# Fitting a minibinder to an acidic patch on a capsid protein

The site on this capsid protein mixes two kinds of chemistry. Its loops and strands expose leucine, methionine and proline side chains among aspartates, glutamate and serines. A binder has to cover nonpolar surface while accommodating polar neighbors that are costly to strip of water.

Target sequence: MYNDTVTLFNFYHSSLGDMWYPSVLHNVHLNMDKASIIAKYGPESTDNASLHVKYQAVDGKRMVGDKIWLPPKEWDAQTNDKLTTSLTFTDSPTQAGDAPDFFWVGEWPDEEPIADDDIAWGRAGFYDYMNRKYDYVFTITSVGGPYSVIPHFEILAK

Starting 63-residue minibinder: RTVSATEVRVMVKRDRRRAEQGAGPGALRRYLERLFRMAAQPGAFTPAATRMLRRAWEEFLRQ

In silico complex, binder last:
């Protein structure tokens, strides 16, 4: 049942400092039932959540809501302001010191990217701020897909 | 990689907050001057990013 809403935060290493690009994802399927995660992915899974995200194939693009999905390296390599009109799912940092993407079960109110070292977040960065302030903040640990038979992604997170 | 106008806008907002929270108004001048030094390198900023930075500088001078 696809009736959940989350906010995805894509990490971006700008030459001006680390940033997070937010995307509110509507009509996703969130599962936080640990027993069902173990049943599907095995008893050694340490993940606390799974997220299923549908995409639509439109004119050769994979759309998640109104944003173009790109593989992590392609998303990261874009120029101009294309990072705000696209998204990715990243479970492994592309460089040492980079952070994986995370999501929060909630609606972040702004579309503007977030400077990780803004003093509004305290000394430990934006992820730590979100994780201390809110319940249900999950770091992405695994990305399955894009799957094409039923167009979607399967994301594990903890 | 080339810095976009969005990145400049976000980072100027961060730098204004730093200056307000105790670094003082002289610090904001230094933060903006650092951004201009980075923009001086060929191809480092898009034209829109450079315009965004100039706009932030003009706003600072009016204060």

All complexes here are modelled, and all binding outcomes are predicted from them rather than measured. Each step modifies the current lead, initially the starting design.

## Step 1: T6V

Binder T6, in the first helix, hydrogen-bonds to target D81 and rests against target P113. T6V renders the binder neither more nor less potent in the prediction, and is not kept. Valine retains the P113 contact without the hydrogen bond, suggesting that the hydroxyl adds little.

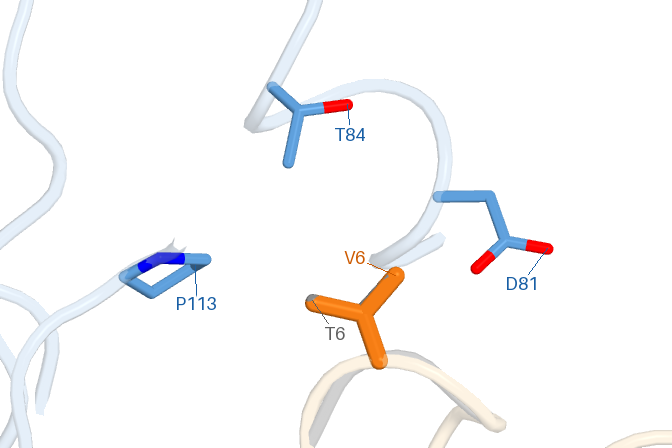
T6V near target D81, T84 and P113, with the old side chain gray, the new one orange and target residues blue. The close-ups each come from a single predicted structure, whose polar contacts are dashed; a bond that most other predictions lack is treated as absent in the text.

## Step 2: T6Y

T6Y puts an aromatic ring in place of the same threonine, beside target D81 and P113. Predicted binding deteriorates sharply. Tyrosine touches both residues but lacks the hydrogen bond. Since valine loses that bond harmlessly, bulk is the likelier problem.

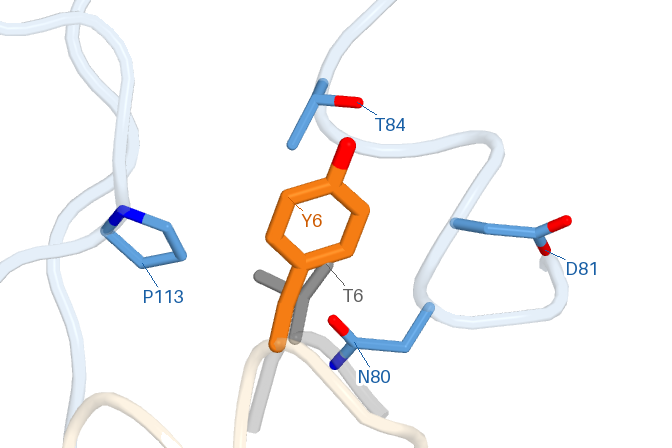
T6Y with target N80, D81, T84 and P113.

## Step 3: E7L/M38F

Binder E7 hydrogen-bonds to target S14 and touches target M19, while M38, in the binder's second helix, meets target L16. Once E7L/M38F is made, the binder is expected to grip far more loosely than the current lead. Leucine contacts target S14, L16 and M19, and phenylalanine stays on L16, but binder M11 loses target G17 and A115. Removing the carboxylate from polar surroundings may be costly, though this step cannot separate the changes.

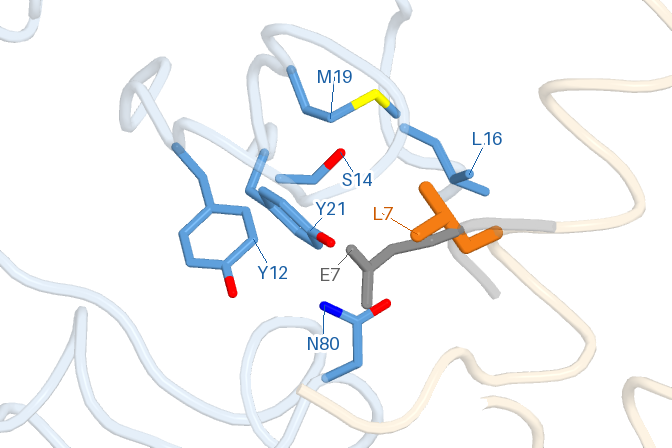
E7L with target S14, L16 and M19.

## Step 4: R9L

Binder R9, in the first helix, forms a salt bridge with target E112. Relative to the current lead, R9L seems to disfavor complex formation in the model. Leucine only grazes E112, so the lost charge pairing is the probable cause.

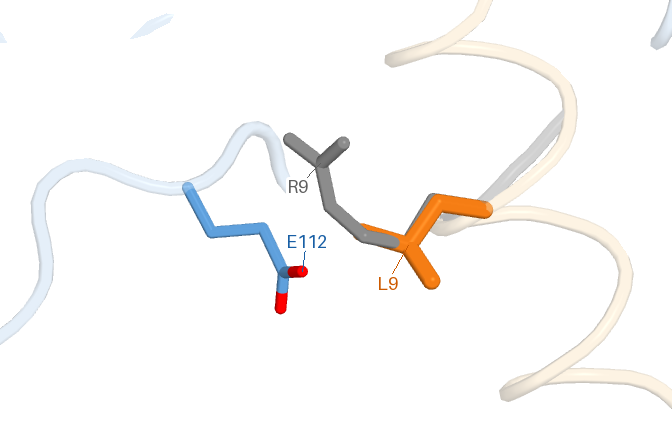
R9L beside target E112.

## Step 5: M11F

Binder M11 reaches from the first helix to target L16, G17, M19 and A115. The M11F variant is predicted to bind more tightly and becomes the current lead. Phenylalanine meets the same residues, and binder R1 gains a backbone hydrogen bond to target S15. A broad, rigid ring plausibly covers this nonpolar patch better than a flexible chain.

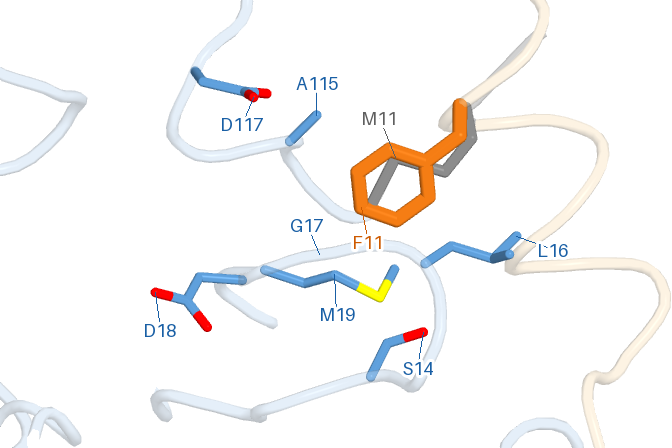
M11F among target L16, G17, M19 and A115.

## Step 6: V10F/L61R

Binder V10 nestles among target M19, E112, P113 and A115, whereas L61, in the binder's third helix, has no lasting target contact. With V10F/L61R, the binder is predicted to bind far less readily. It cannot be placed reliably on the target. The ring may overcrowd valine's niche, or arginine may disturb the binder's fold.

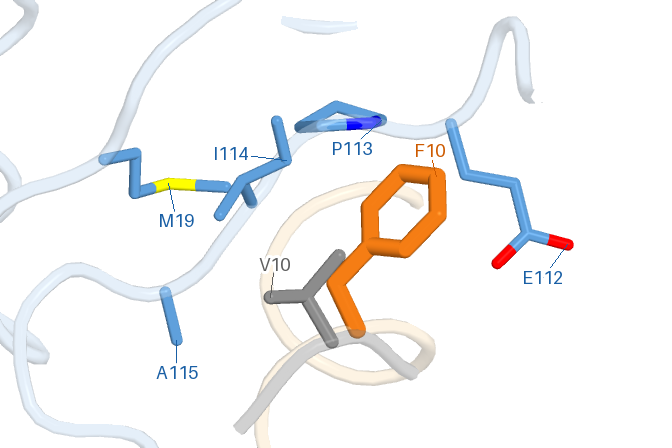
V10F with target M19, E112, P113 and A115.

## Step 7: E7K

E7K reverses the charge of the binder glutamate that hydrogen-bonds to target S14 and touches target M19. It renders the binder far less potent in the prediction, with no dependable bound arrangement. Although the site is acidic overall, this position apparently does not suit a long cation.

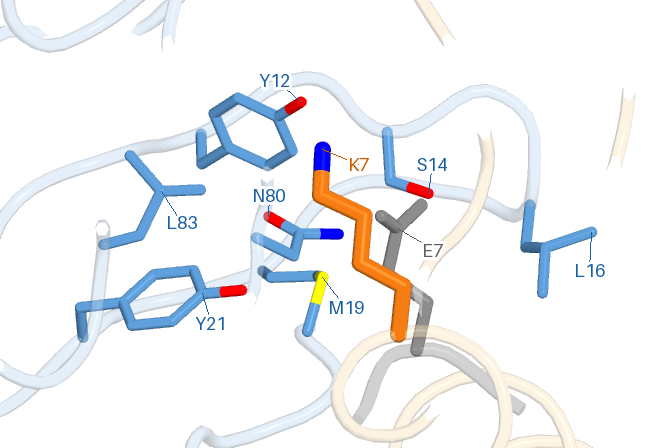
E7K, laid onto the earlier design's pose, near target Y12, S14, L16 and M19.

## Step 8: F11M/P25R

Binder F11 covers target L16, G17, M19 and A115, while P25, in the binder's second helix, lies outside the interface. After F11M/P25R, computed binding deteriorates. Methionine touches the same patch, and arginine finds no stable partner. Undoing step 5 could account for the decline, although an effect of replacing proline is not excluded.

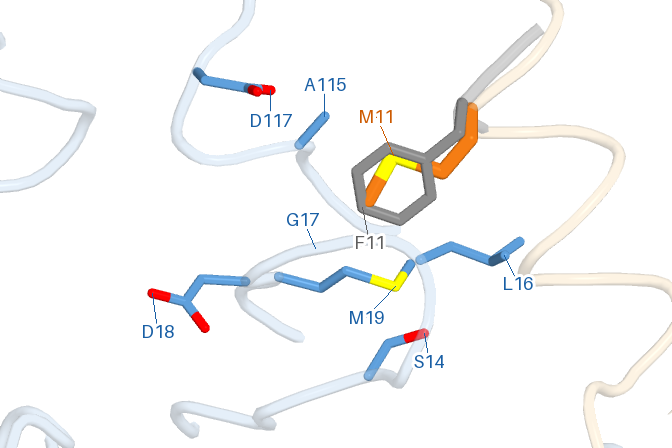
F11M with target L16, G17, M19 and A115.

## Step 9: R17G/R18N

Late in the first helix, binder R17 pairs with target D118 and leans on target I119, while binder R18 pairs with target D117. Once R17G/R18N is made, the modelled grip is looser than the current lead's. Glycine makes no persistent contact, and asparagine hydrogen-bonds to the backbone of target I119. That bond probably cannot repay the lost salt bridges, and glycine may also weaken the helix.

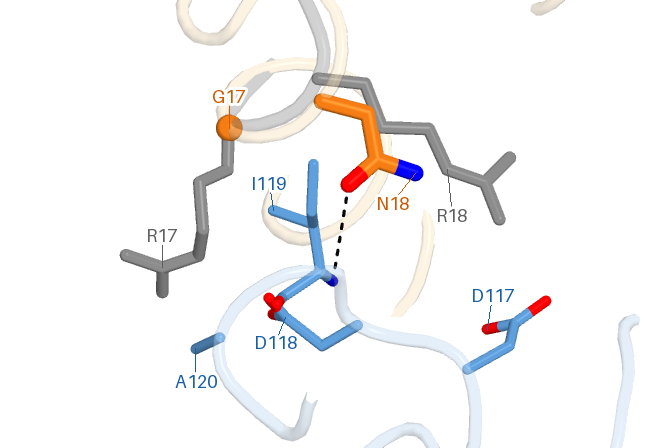
R17G/R18N with target D117, D118, I119 and A120.

## Step 10: F11L

F11L substitutes a branched chain for the binder's ring over target L16, G17, M19 and A115. Relative to the current lead, it is predicted to disfavor complex formation strongly. Leucine misses target G17, and binder R1 loses hydrogen bonds to target H13 and S15. Hydrophobicity alone seems insufficient, as leucine lacks the reach of either phenylalanine or methionine.

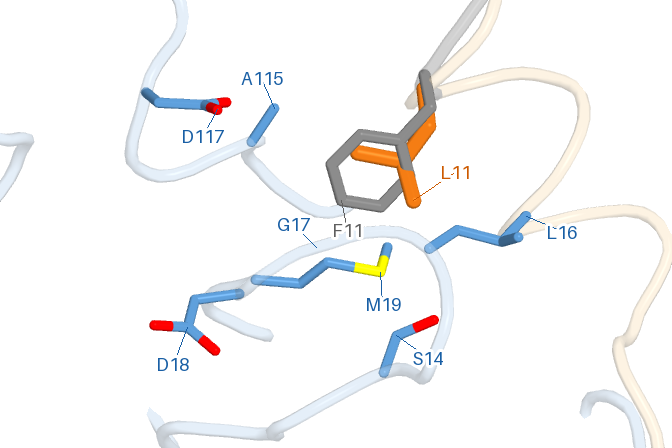
F11L among target L16, G17, M19 and A115.

## Step 11: E7D/D15E

E7D/D15E shortens the binder's acid at target S14 and M19 and lengthens another first-helix acid that has no regular target partner. The variant is predicted to bind more tightly and becomes the current lead. Binder D7 touches target L16 and gives up the S14 hydrogen bond, while binder E15 stays unengaged. These contacts do not explain the gain, and neither change can be credited alone.

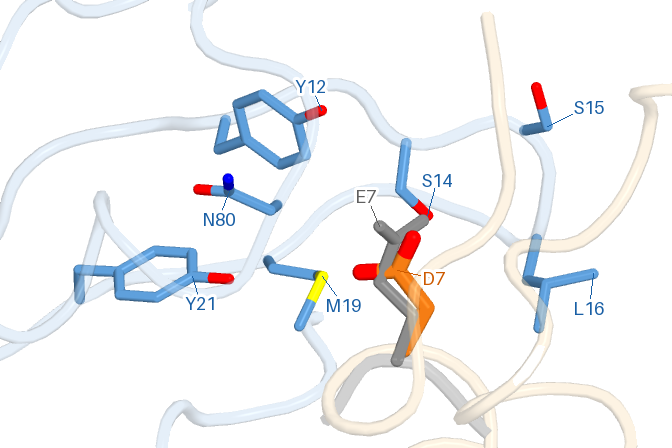
E7D with target S14, S15, L16 and M19.

## Step 12: R1I/R18H

Binder R1, in the N-terminal loop, forms a salt bridge with target D76 and hydrogen bonds to target Y12, H13, S15 and D76. Binder R18 now only brushes target D117. With R1I/R18H, the binder is expected to bind less readily. Isoleucine keeps just the backbone bond to S15, and histidine scarcely reaches target I119. Loss of the terminal arginine's polar network is the likelier cause, though it is not tested separately.

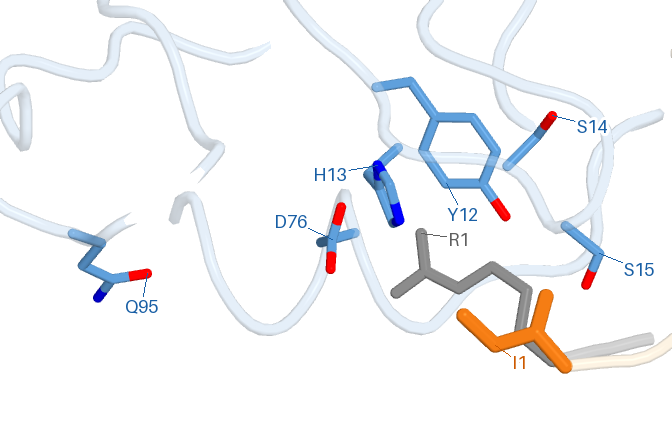
R1I near target Y12, H13, S15 and D76.

## Step 13: V3K/R9A

Binder V3, in the same loop, lies against target L16, and binder R9 pairs with target E112. V3K/R9A renders the binder far less potent in the prediction, and no trustworthy placement emerges. Putting a charge against leucine may compound the loss of the salt bridge probed in step 4.

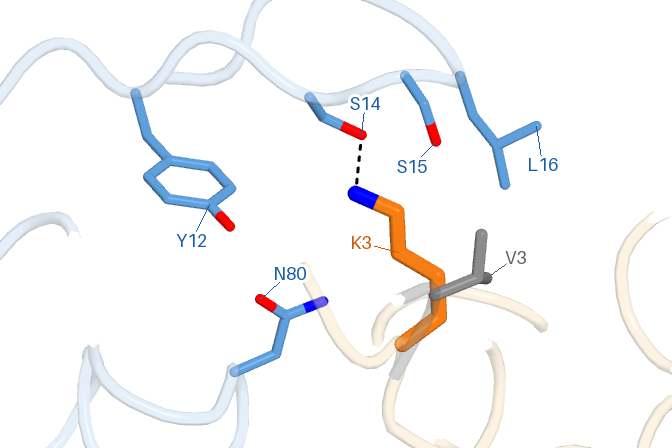
V3K with target Y12, S14, S15 and L16.

## Step 14: R14Q/Y31F

Binder R14, in the first helix, forms a salt bridge with target D117 and lies along target A115 and D118. Y31, in the binder's second helix, skims target L16. After R14Q/Y31F, predicted binding deteriorates greatly. Glutamine hydrogen-bonds to D117 but leaves A115, phenylalanine has no sustained contact, and binder R17 loses target I119. Neutral hydrogen bonds seem a poor substitute for arginine's charge and length, although the missing tyrosine hydroxyl could contribute.

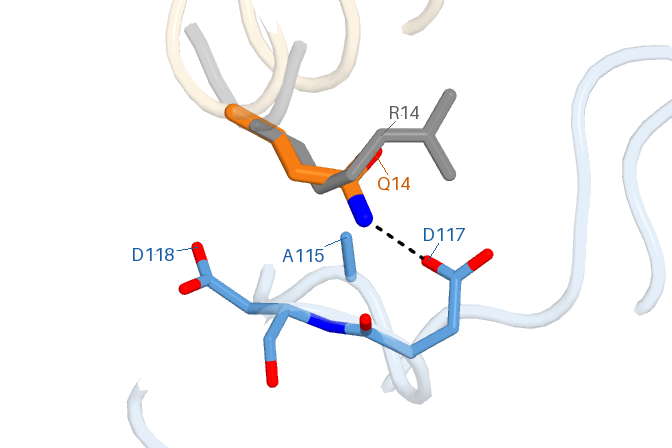
R14Q beside target A115, D117 and D118.

## Step 15: F11M

F11M, this time alone, replaces the binder's ring on target L16, G17, M19 and A115. Once it is made, the binder is expected to grip more loosely than the current lead. Methionine here retains only L16. Together with step 5, this suggests that the ring fits better whichever acid occupies binder position 7.

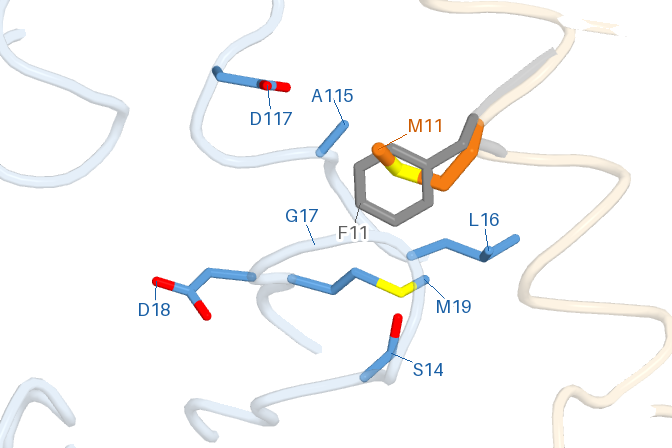
F11M near target L16, G17, M19 and A115.

## Step 16: M38F

Binder M38 meets target L16 from the second helix. Relative to the current lead, M38F seems to leave modelled complex formation essentially unaffected, and is not kept. The ring retains L16 and adds target S15 without evident benefit. This tolerance points toward E7L as the main liability in step 3, although the background sequence differs.

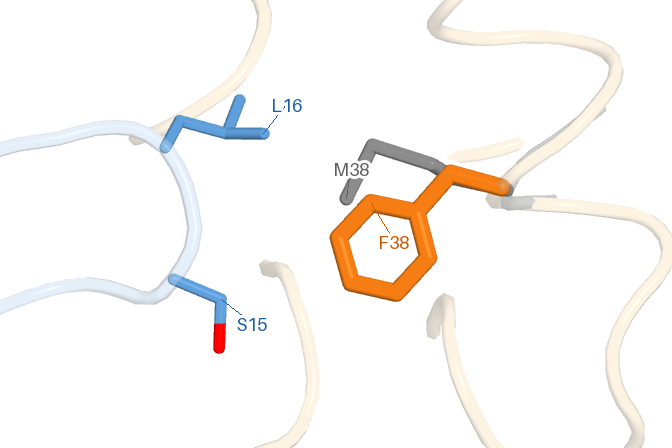
M38F beside target S15 and L16.

## The resulting design

The best design comes from step 11 and carries E7D/M11F/D15E. It is predicted to bind far better than the starting design, with a confidently modelled interface.

Final sequence: RTVSATDVRVFVKRERRRAEQGAGPGALRRYLERLFRMAAQPGAFTPAATRMLRRAWEEFLRQ

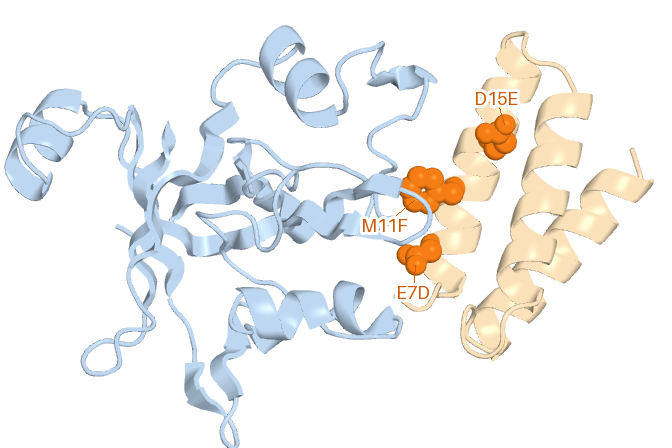
The final complex, with the target pale blue, the binder pale orange and the E7D/M11F/D15E side chains as orange spheres.

## What this target wants

The predictions favor a closely fitted nonpolar center bordered by arginines. At binder position 11, phenylalanine suits the patch of target L16, G17, M19 and A115 better than methionine, and much better than leucine. Binder V10 sits alongside, while binder V3, L35 and M38 surround target L16. At the border, binder R1, R9, R14 and R17 pair with target D76, E112, D117 and D118, respectively. Every variant lacking one of these arginines has weaker predicted binding, though only R9 is changed alone.

The models also favor a small side chain at binder position 6 and an acid at position 7, best as aspartate accompanied by binder E15. Position 38 accepts methionine or phenylalanine. The predictions argue against tyrosine at 6 and lysine at 7 and, less certainly because they come from paired changes, against lysine at 3, leucine at 7 and phenylalanine at 10.